Fitting a nanobody to a Xylella fastidiosa DUF2145 protein

The surface this nanobody covers on the DUF2145 domain-containing protein of Xylella fastidiosa is a patchwork of strands, helices and loops. All structures and binding effects here are computed predictions, not experimental findings.

Target: MDYANYLLIKVRGFVSRYGLRHSHVAFVVREADGQWRVRHLLNHCKSRASELYREGLANFIGETAQTGDLRLGVLAPSLQQRLYPLLTTQNGLMQRLHEPRYSAVAYPFTTGYQNSNQWVLEIIAAALAAADGPMPDNRNKVQAWLRKAHYKPSSLHLSLGQRFGARFTVTNATTTDHPWGERISGNYSVVTVESIFNFLLERGVLIGDQSIAHQPPPSSSNSGASP

Starting nanobody: QVQLQESGGGLVQPGGSLRLSCAASGDISSFLLMGWYRQSPGKQRELVATIFSNGSTLHVYSVKGRFTISRENAKNAWYLQMNSLKPEDTGVYYCHASHKSGGDSWGQGTQVTVSS

Structure prediction before any mutation:
């Protein structure tokens, strides 16, 4: 059990048709069979529901290399030790902290919706809270702990056109879980990769990070025939 | 199984340098990643640096800018250049590798001591 549980980030430089930036975070865990596995929440394109996924690291990297850069975060050993049993136990806290109702802009402090970054933050927060008390076992308790720990979400601005576009409300983004003041101002609190990394840095539990560039095919095409 | 052996540890004054070497008994092109860990007295073993099969490197913040991981595929070896050493760098340093097919290899460790 001497491995780091990495915080693996799929960084995408695209903007949805509603003007939303997307980035995804996942756990990378070395499981007992010696294989590296990725644990993350994905939204199905045909539904407003999300599922929890377990896939091989090589498969995840291959998909990311086609669509964007990869960023790896290294968690402190004490946090890794608390996360490992959470990430390797079936029908446990990962499932209890999962809300299938997906919103790309889910409000960090309600339980009606959830996005992939928020699910990762909530699992990490449960592990952090367990250092100083009983492990929170539902999303309300985890979110209460995040407030006490001074987690600071990112602010995402949405114009009126973005908020009222018909496809915005039908597919995978909902703003009605946000406080009235945010809906009036158009400045929405959301969980982002940056807000997670900043929180982990402030708590001293992110001990390294590195961007890993897209890996091009081997350069054999440049070797050419030599006489 | 591939065996790993560290060398290059020792006693050094603050501000000094050391270069650790890890020699593998087999072809390191079969590794997904290669790295260095350390264990300070009374602490858990912690990651120091990693080099991935594609050549990308990662250094933890406490050593970034002072330590550099590198590899030589032809010699089945990788290295940790440690500059500007501090007393908090004291510990046993272990080399580590993870196979692309799964499984890990660890060295036996080499002591690094930084003291005046």
């Amino acid at each position: 059990m001497d491995y780091a549980n990495y915080l693996l980030i799929k960084v995408r430089g695209f903007v949805s048709r509603y003007g939303l930036r997307h980035s995804h975070v996942a756990f990378v865990v070395r499981e007992a069979d010696g294989q590296w596995r990725v644990r993350h929440l994905l939204n199905h394109c045909k539904s407003r529901a999300s599922e929890l996924y377990r896939e091989g690291l090589a498969n995840f990297i291959g998909e990311t290399a086609q669509t964007g850069d990869l960023r790896l975060g290294v968690l402190a050993p004490s946090l890794q030790q608390r996360l490992y049993p959470l990430l390797t136990t079936q029908n446990g806290l990962m499932q209890r902290l999962h809300e299938p109702r997906y919103s790309a802009v889910a409000y960090p402090f309600t339980t009606g919706y959830q996005n992939s970054n928020q699910w990762v933050l909530e699992i990490i927060a449960a592990a952090l809270a367990a250092a100083d008390g009983p492990m929170p076992d539902n999303r309300n308790k985890v979110q209460a702990w995040l407030r006490k720990a001074h987690y600071k979400p990112s602010s995402l601005h949405l114009s009126l056109g973005q908020r009222f576009g018909a496809r915005f409300t039908v597919t995978n983004a909902t703003t009605t879980d946000h406080p009235w003041g945010e809906r009036i101002s158009g400045n929405y609190s959301v969980v982002t990769v940056e807000s997670i990394f900043n929180f982990l840095l402030e708590r001293g539990v992110l001990i390294g990070d590195q961007s890993i560039a897209h890996q091009p095919p081997p350069s054999s095409s440049n070797s050419g025939a030599s006489p | 199984q591939v065996q790993l052996q560290e060398s290059g540890g020792g006693l050094v004054q603050p501000g000094g340098s050391l270069r650790l070497s890890c020699a593998a008994s087999g072809d390191i092109s079969s590794f997904l990643l290669m790295g260095w860990y350390r264990q300070s007295p009374g602490k858990q073993r912690e990651l120091v640096a990693t080099i991935f099969s594609n050549g990308s490197t990662l250094h933890v913040y406490s050593v970034k800018g002072r330590f550099t991981i590198s590899r030589e595929n032809a010699k089945n070896a990788w290295y940790l250049q440690m500059n500007s050493l501090k007393p908090e760098d004291t510990g046993v340093y272990y080399c580590h590798a993870s196979h692309k097919s799964g499984g890990d290899s660890w060295g036996q460790g080499t002591q690094v001591t930084v003291s005046s």

Numbering is sequential along each chain, not an antibody scheme. Mutated residues are the binder's, and the partners they touch are the target's. Each trial is compared with the best design so far, and only improvements are carried forward.

Which way does binding move with S98R and S101D?

Prediction: Sharply downward. In CDR3, Ser98 hydrogen-bonds to the target's Trp36, and Ser101 makes a backbone hydrogen bond to Gln35. The variant has no reliable placement, so either new charge could be responsible.

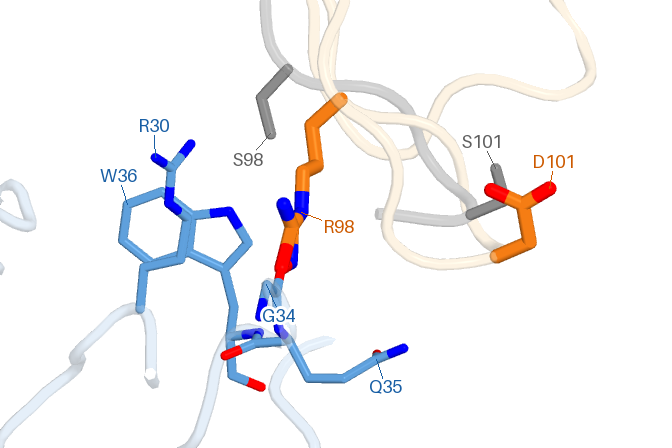
S98R and S101D near target Arg30, Gln35 and Trp36, with old side chains gray, new ones orange and the target blue. Throughout, dashed lines are the polar contacts of just the one model drawn; only those that persist from model to model count as bonds in the text.

Before L32I and N54V go on the order sheet, do they hurt binding?

Prediction: No, they help, and both are kept. In CDR1, Leu32 rests on the target's Trp36, whereas Ile32 meets Leu57 and Ala58. In CDR2, position 54 trades Gln215 for Ile61. Both branched side chains reach nonpolar helical surface, which may explain their joint gain. The binder shifts, its Lys64 forms a salt bridge with target Asp209, and its Gln44 and Ser56 lose contacts.

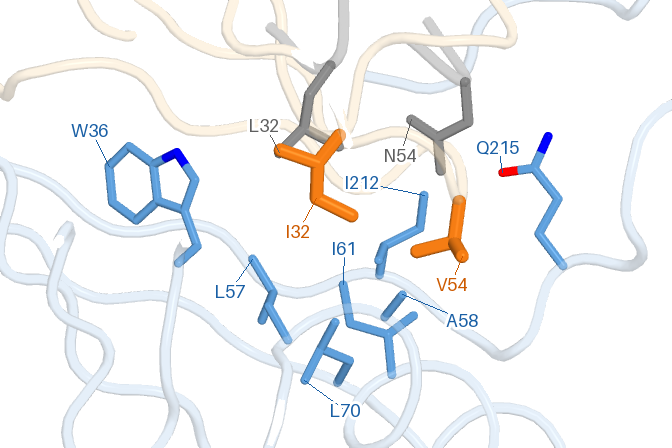
L32I and N54V with target Trp36, Leu57, Ala58, Ile61 and Gln215.

Would G55D with G102R make a stronger or weaker binder?

Prediction: Much weaker. CDR2 position 55 has no lasting contact either way. In CDR3, Gly102 grazes the target's Gly34 and Gln35, and Arg102 only Gln35. The binder's Lys64 loses its salt bridge, though its Ser56 and Lys100 gain packing. Replacing glycines may restrict the loops.

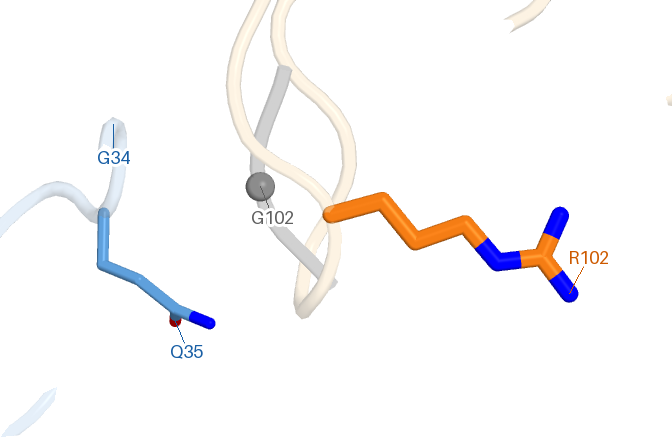
G102R beside target Gly34 and Gln35.

Would the nanobody bind better or worse after G102V alone?

Prediction: Far worse. Valine merely brushes the target's Gln35. The binder moves and again loses its Lys64 salt bridge, despite gains elsewhere. A side chain that branches close to the backbone may suit this loop poorly.

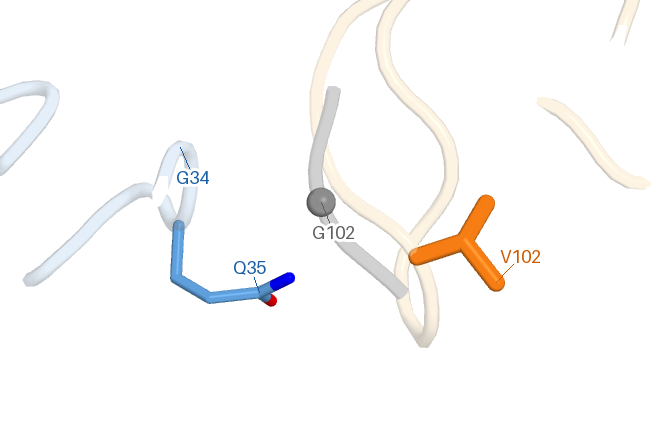
G102V beside target Gly34 and Gln35.

True or false: S98V would cost the nanobody some binding.

Prediction: False; it gains, and S98V is kept. Serine both hydrogen-bonds to the target's Trp36 and lies against it, while valine keeps only the packing. A compact nonpolar group plausibly suits the ring better. The pose also changes: binder Arg45, Phe52 and Ser56 gain contacts, while Leu33, Val54 and Lys64 lose some. The Lys64 salt bridge therefore looks dispensable.

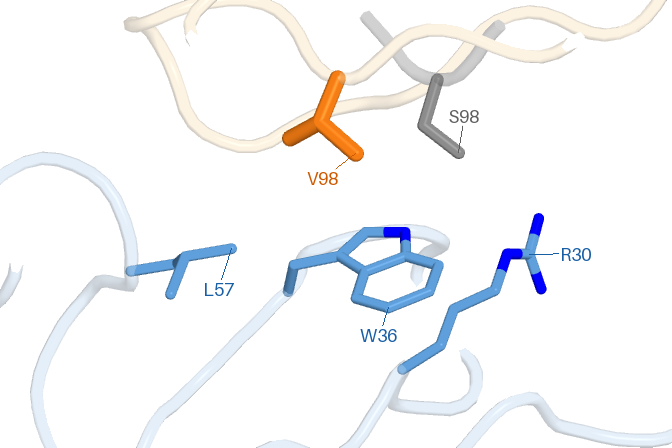
S98V with target Arg30, Trp36 and Leu57.

In which direction do F52M and D104S take binding?

Prediction: Steeply down. In CDR2, Phe52 sits against the target's Leu72 and Ile212; in a shifted pose, methionine meets Ile61, Leu70 and Leu72. In CDR3, Asp104 forms a salt bridge with Arg30 and a hydrogen bond to Trp36, while serine hardly reaches either. Losing that charge pair is a plausible cause, but not an isolated one.

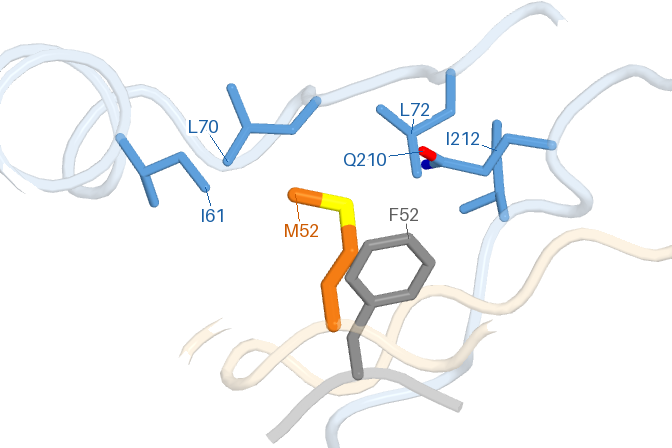
F52M among target Ile61, Leu70, Leu72 and Ile212.

Would ordering S53A with T57D harm binding?

Prediction: Yes, severely, and no dependable pose emerges. In CDR2, Ser53 has no persistent partner and Thr57 only skims the target's Gln210, so the contacts do not explain the loss.

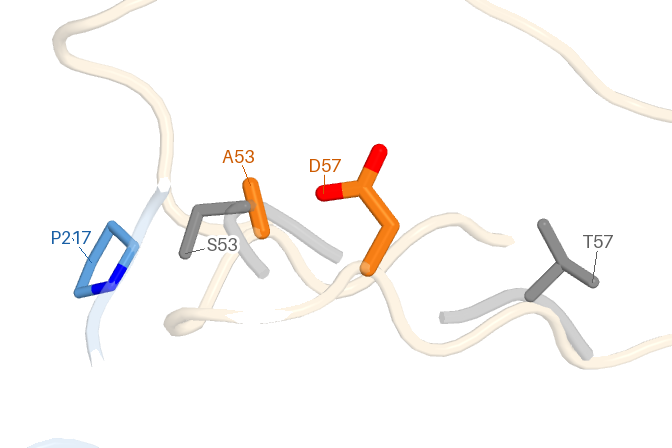
S53A and T57D overlaid on the earlier pose, with target Pro217.

Is the result of L33V and H59N a stronger or weaker binder?

Prediction: Weaker by a wide margin. In CDR1, Leu33 grazes the target's Leu57, and valine grazes Leu57 and Ile61. In CDR2, Asn59 loses histidine's faint touch on Gly208. Such small contact changes leave the drop unexplained.

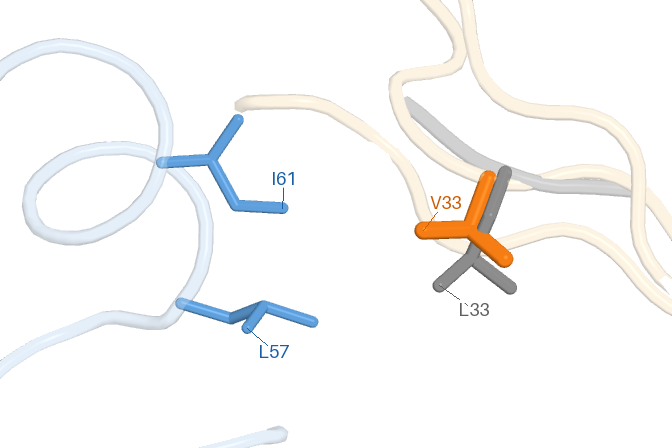
L33V near target Leu57 and Ile61.

Is binding better or worse after F52L and D104Q?

Prediction: Much worse, with no trustworthy pose. Leucine removes the ring lying on the target's Leu72 and Ile212, and glutamine has no charge to pair with Arg30. Either could matter.

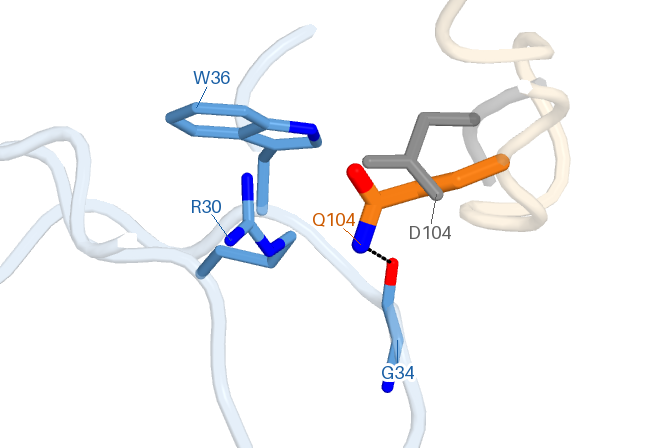
D104Q with target Arg30, Gly34 and Trp36.

True or false: T57H with V98M would give up some binding.

Prediction: True, a great deal, and the complex is uncertain. Histidine replaces a threonine scarcely touching the target's Gln210. Methionine is nonpolar like Val98 but may be too long beside Trp36.

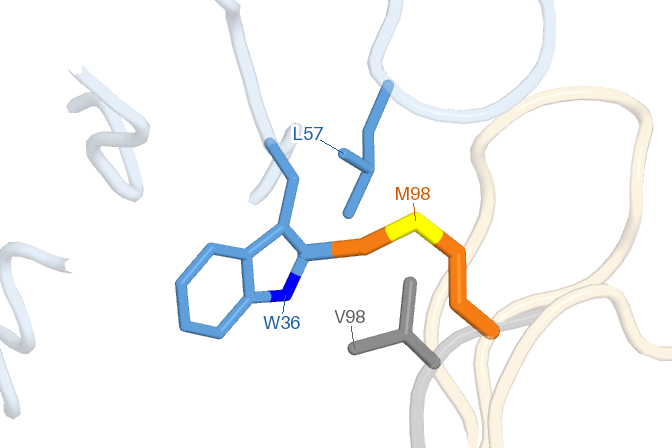
V98M near target Trp36 and Leu57.

Where does binding go with F52L and S56D?

Prediction: Far down, without a settled pose. Phe52 and its CDR2 neighbor Ser56 both lean on the target's Ile212. Losing the ring, or bringing a charge to this nonpolar patch, could be costly.

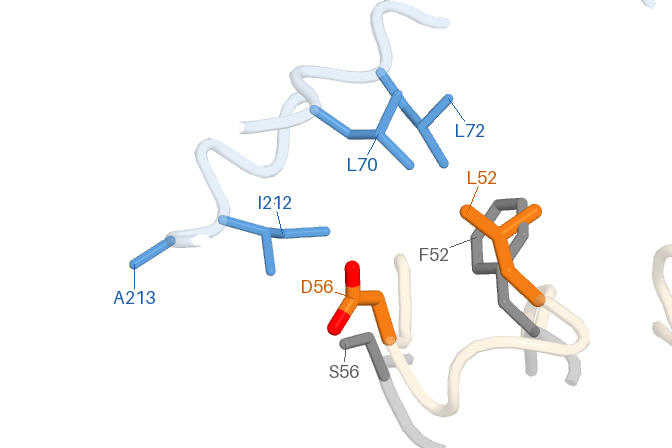
F52L and S56D near target Leu70, Leu72 and Ile212.

Should I expect T50R with D104R to hurt binding?

Prediction: Yes, badly; the binder cannot be placed with confidence. Thr50 in CDR2 just brushes the target's Tyr6, and arginine is far bulkier. At 104, arginine would replace attraction to Arg30 with likely repulsion.

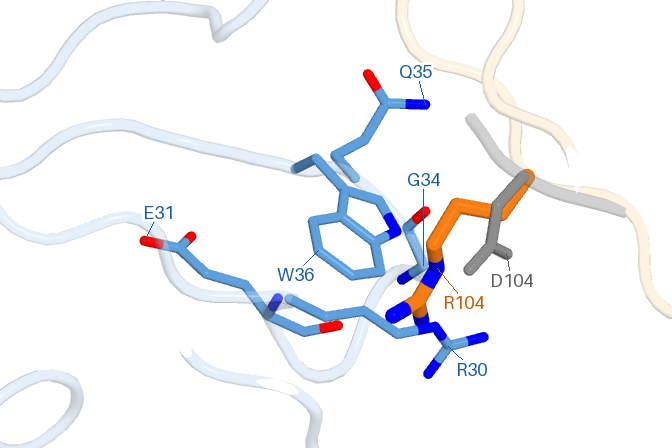
D104R overlaid on the earlier pose, with target Arg30, Gly34 and Trp36.

Would you call the I32S, L58N variant stronger or weaker?

Prediction: Far weaker, with no convincing pose. Ile32 covers the target's Leu57 and Ala58, while Leu58 in CDR2 nestles among Leu72, Val74, Asp209 and Gln210. Polar replacements probably give up hydrophobic packing at these sites.

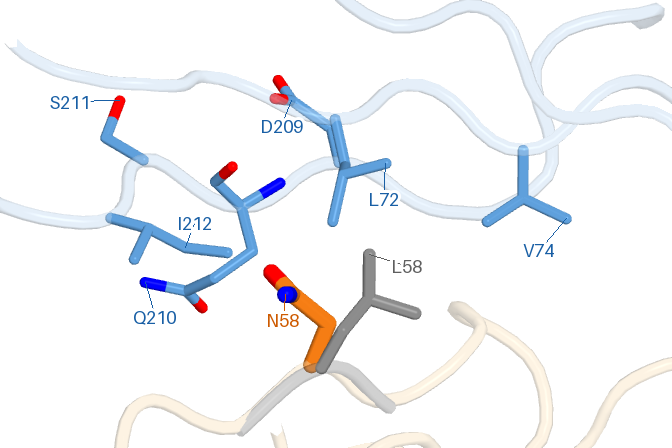
L58N overlaid on the earlier pose, with target Leu72, Val74, Asp209 and Gln210.

Does the nanobody bind better or worse with G102N and G103I?

Prediction: Better, and both are kept. By now Gly102 has a backbone hydrogen bond with the target's Trp36. Asparagine preserves it, packs against Gly56 and hydrogen-bonds to the backbone of Leu57 and Ala58, which valine's side chain cannot do. Ile103 rests on Gly34, which glycine only skimmed, and the binder's Asp104 gains a backbone hydrogen bond there. The pair probably fastens CDR3 more firmly, though their shares are unknown.

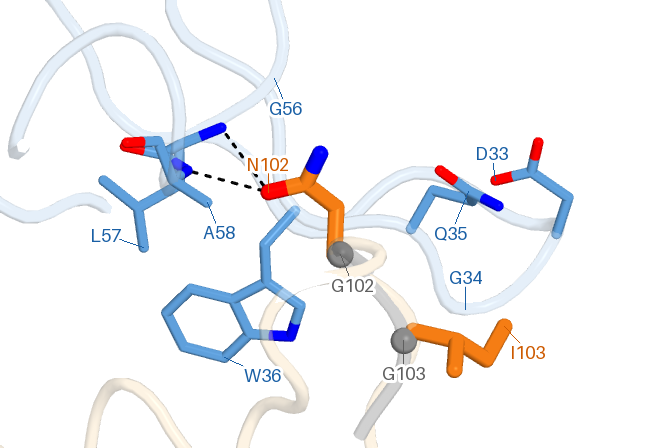
G102N and G103I with target Gly34, Trp36, Gly56, Leu57 and Ala58.

True or false: L58W would sacrifice some binding.

Prediction: True; the loss is large and no reliable pose remains. Leucine fits among the target's Leu72, Val74, Asp209 and Gln210. Tryptophan is also hydrophobic, so its bulk is the likely problem.

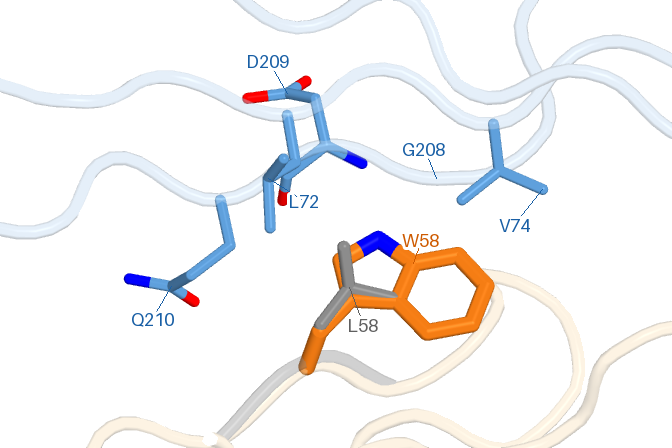
L58W overlaid on the earlier pose, with target Leu72, Val74, Asp209 and Gln210.

How does binding respond to V98F and D104F?

Prediction: It deteriorates greatly, leaving the placement in doubt. Both original residues touch the target's Trp36, where two added rings may crowd each other. Phenylalanine also cannot form Asp104's salt bridge with Arg30.

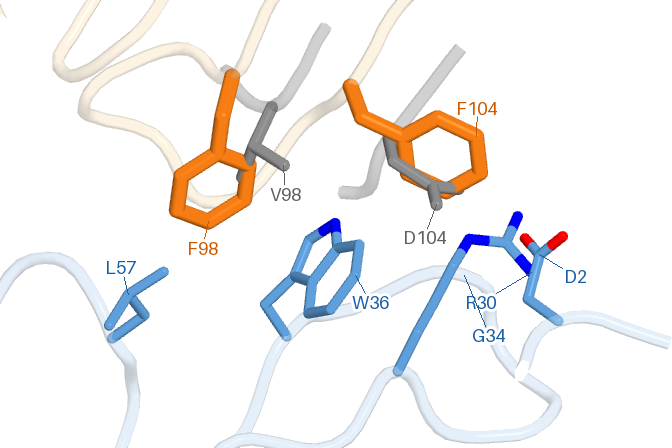
V98F and D104F near target Arg30, Gly34 and Trp36.

The best design overall carries L32I, N54V, S98V, G102N and G103I. It is predicted to bind far better than the start, with a confidently modelled interface.

Final nanobody: QVQLQESGGGLVQPGGSLRLSCAASGDISSFILMGWYRQSPGKQRELVATIFSVGSTLHVYSVKGRFTISRENAKNAWYLQMNSLKPEDTGVYYCHAVHKSNIDSWGQGTQVTVSS

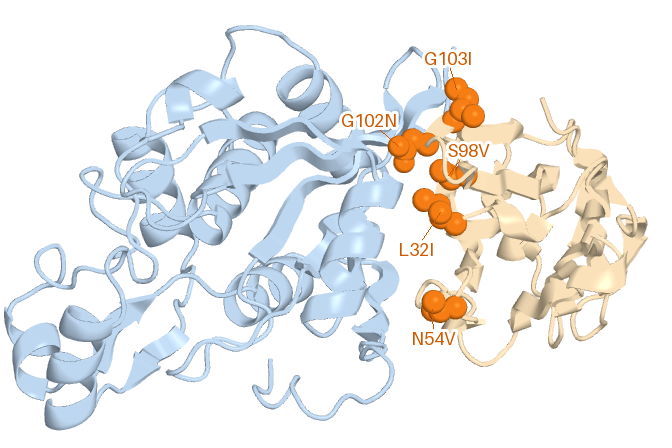
The final complex, with the target pale blue, the binder pale orange and side chains that differ from the start as orange spheres.

What does this target want from a binder?

Around the target's Trp36, the predictions favor a closely fitted CDR3: compact, nonpolar valine at 98, hydrogen-bonding asparagine at 102 together with isoleucine at 103, and aspartate at 104 facing target Arg30. They favor hydrophobic cover elsewhere, with binder Ile32 on target Leu57 and Ala58, Phe52 on Leu72 and Ile212, and Leu58 on Leu72 and Val74. The binder's framework Tyr61, never varied, hydrogen-bonds to target Ile207 and Asp209.

The clearest things to avoid, each tried alone, are tryptophan at 58 and valine at 102. The predictions also disfavor long or bulky residues at 98, added charges in CDR2 and replacing Phe52 or Asp104, although that evidence comes only from paired mutations.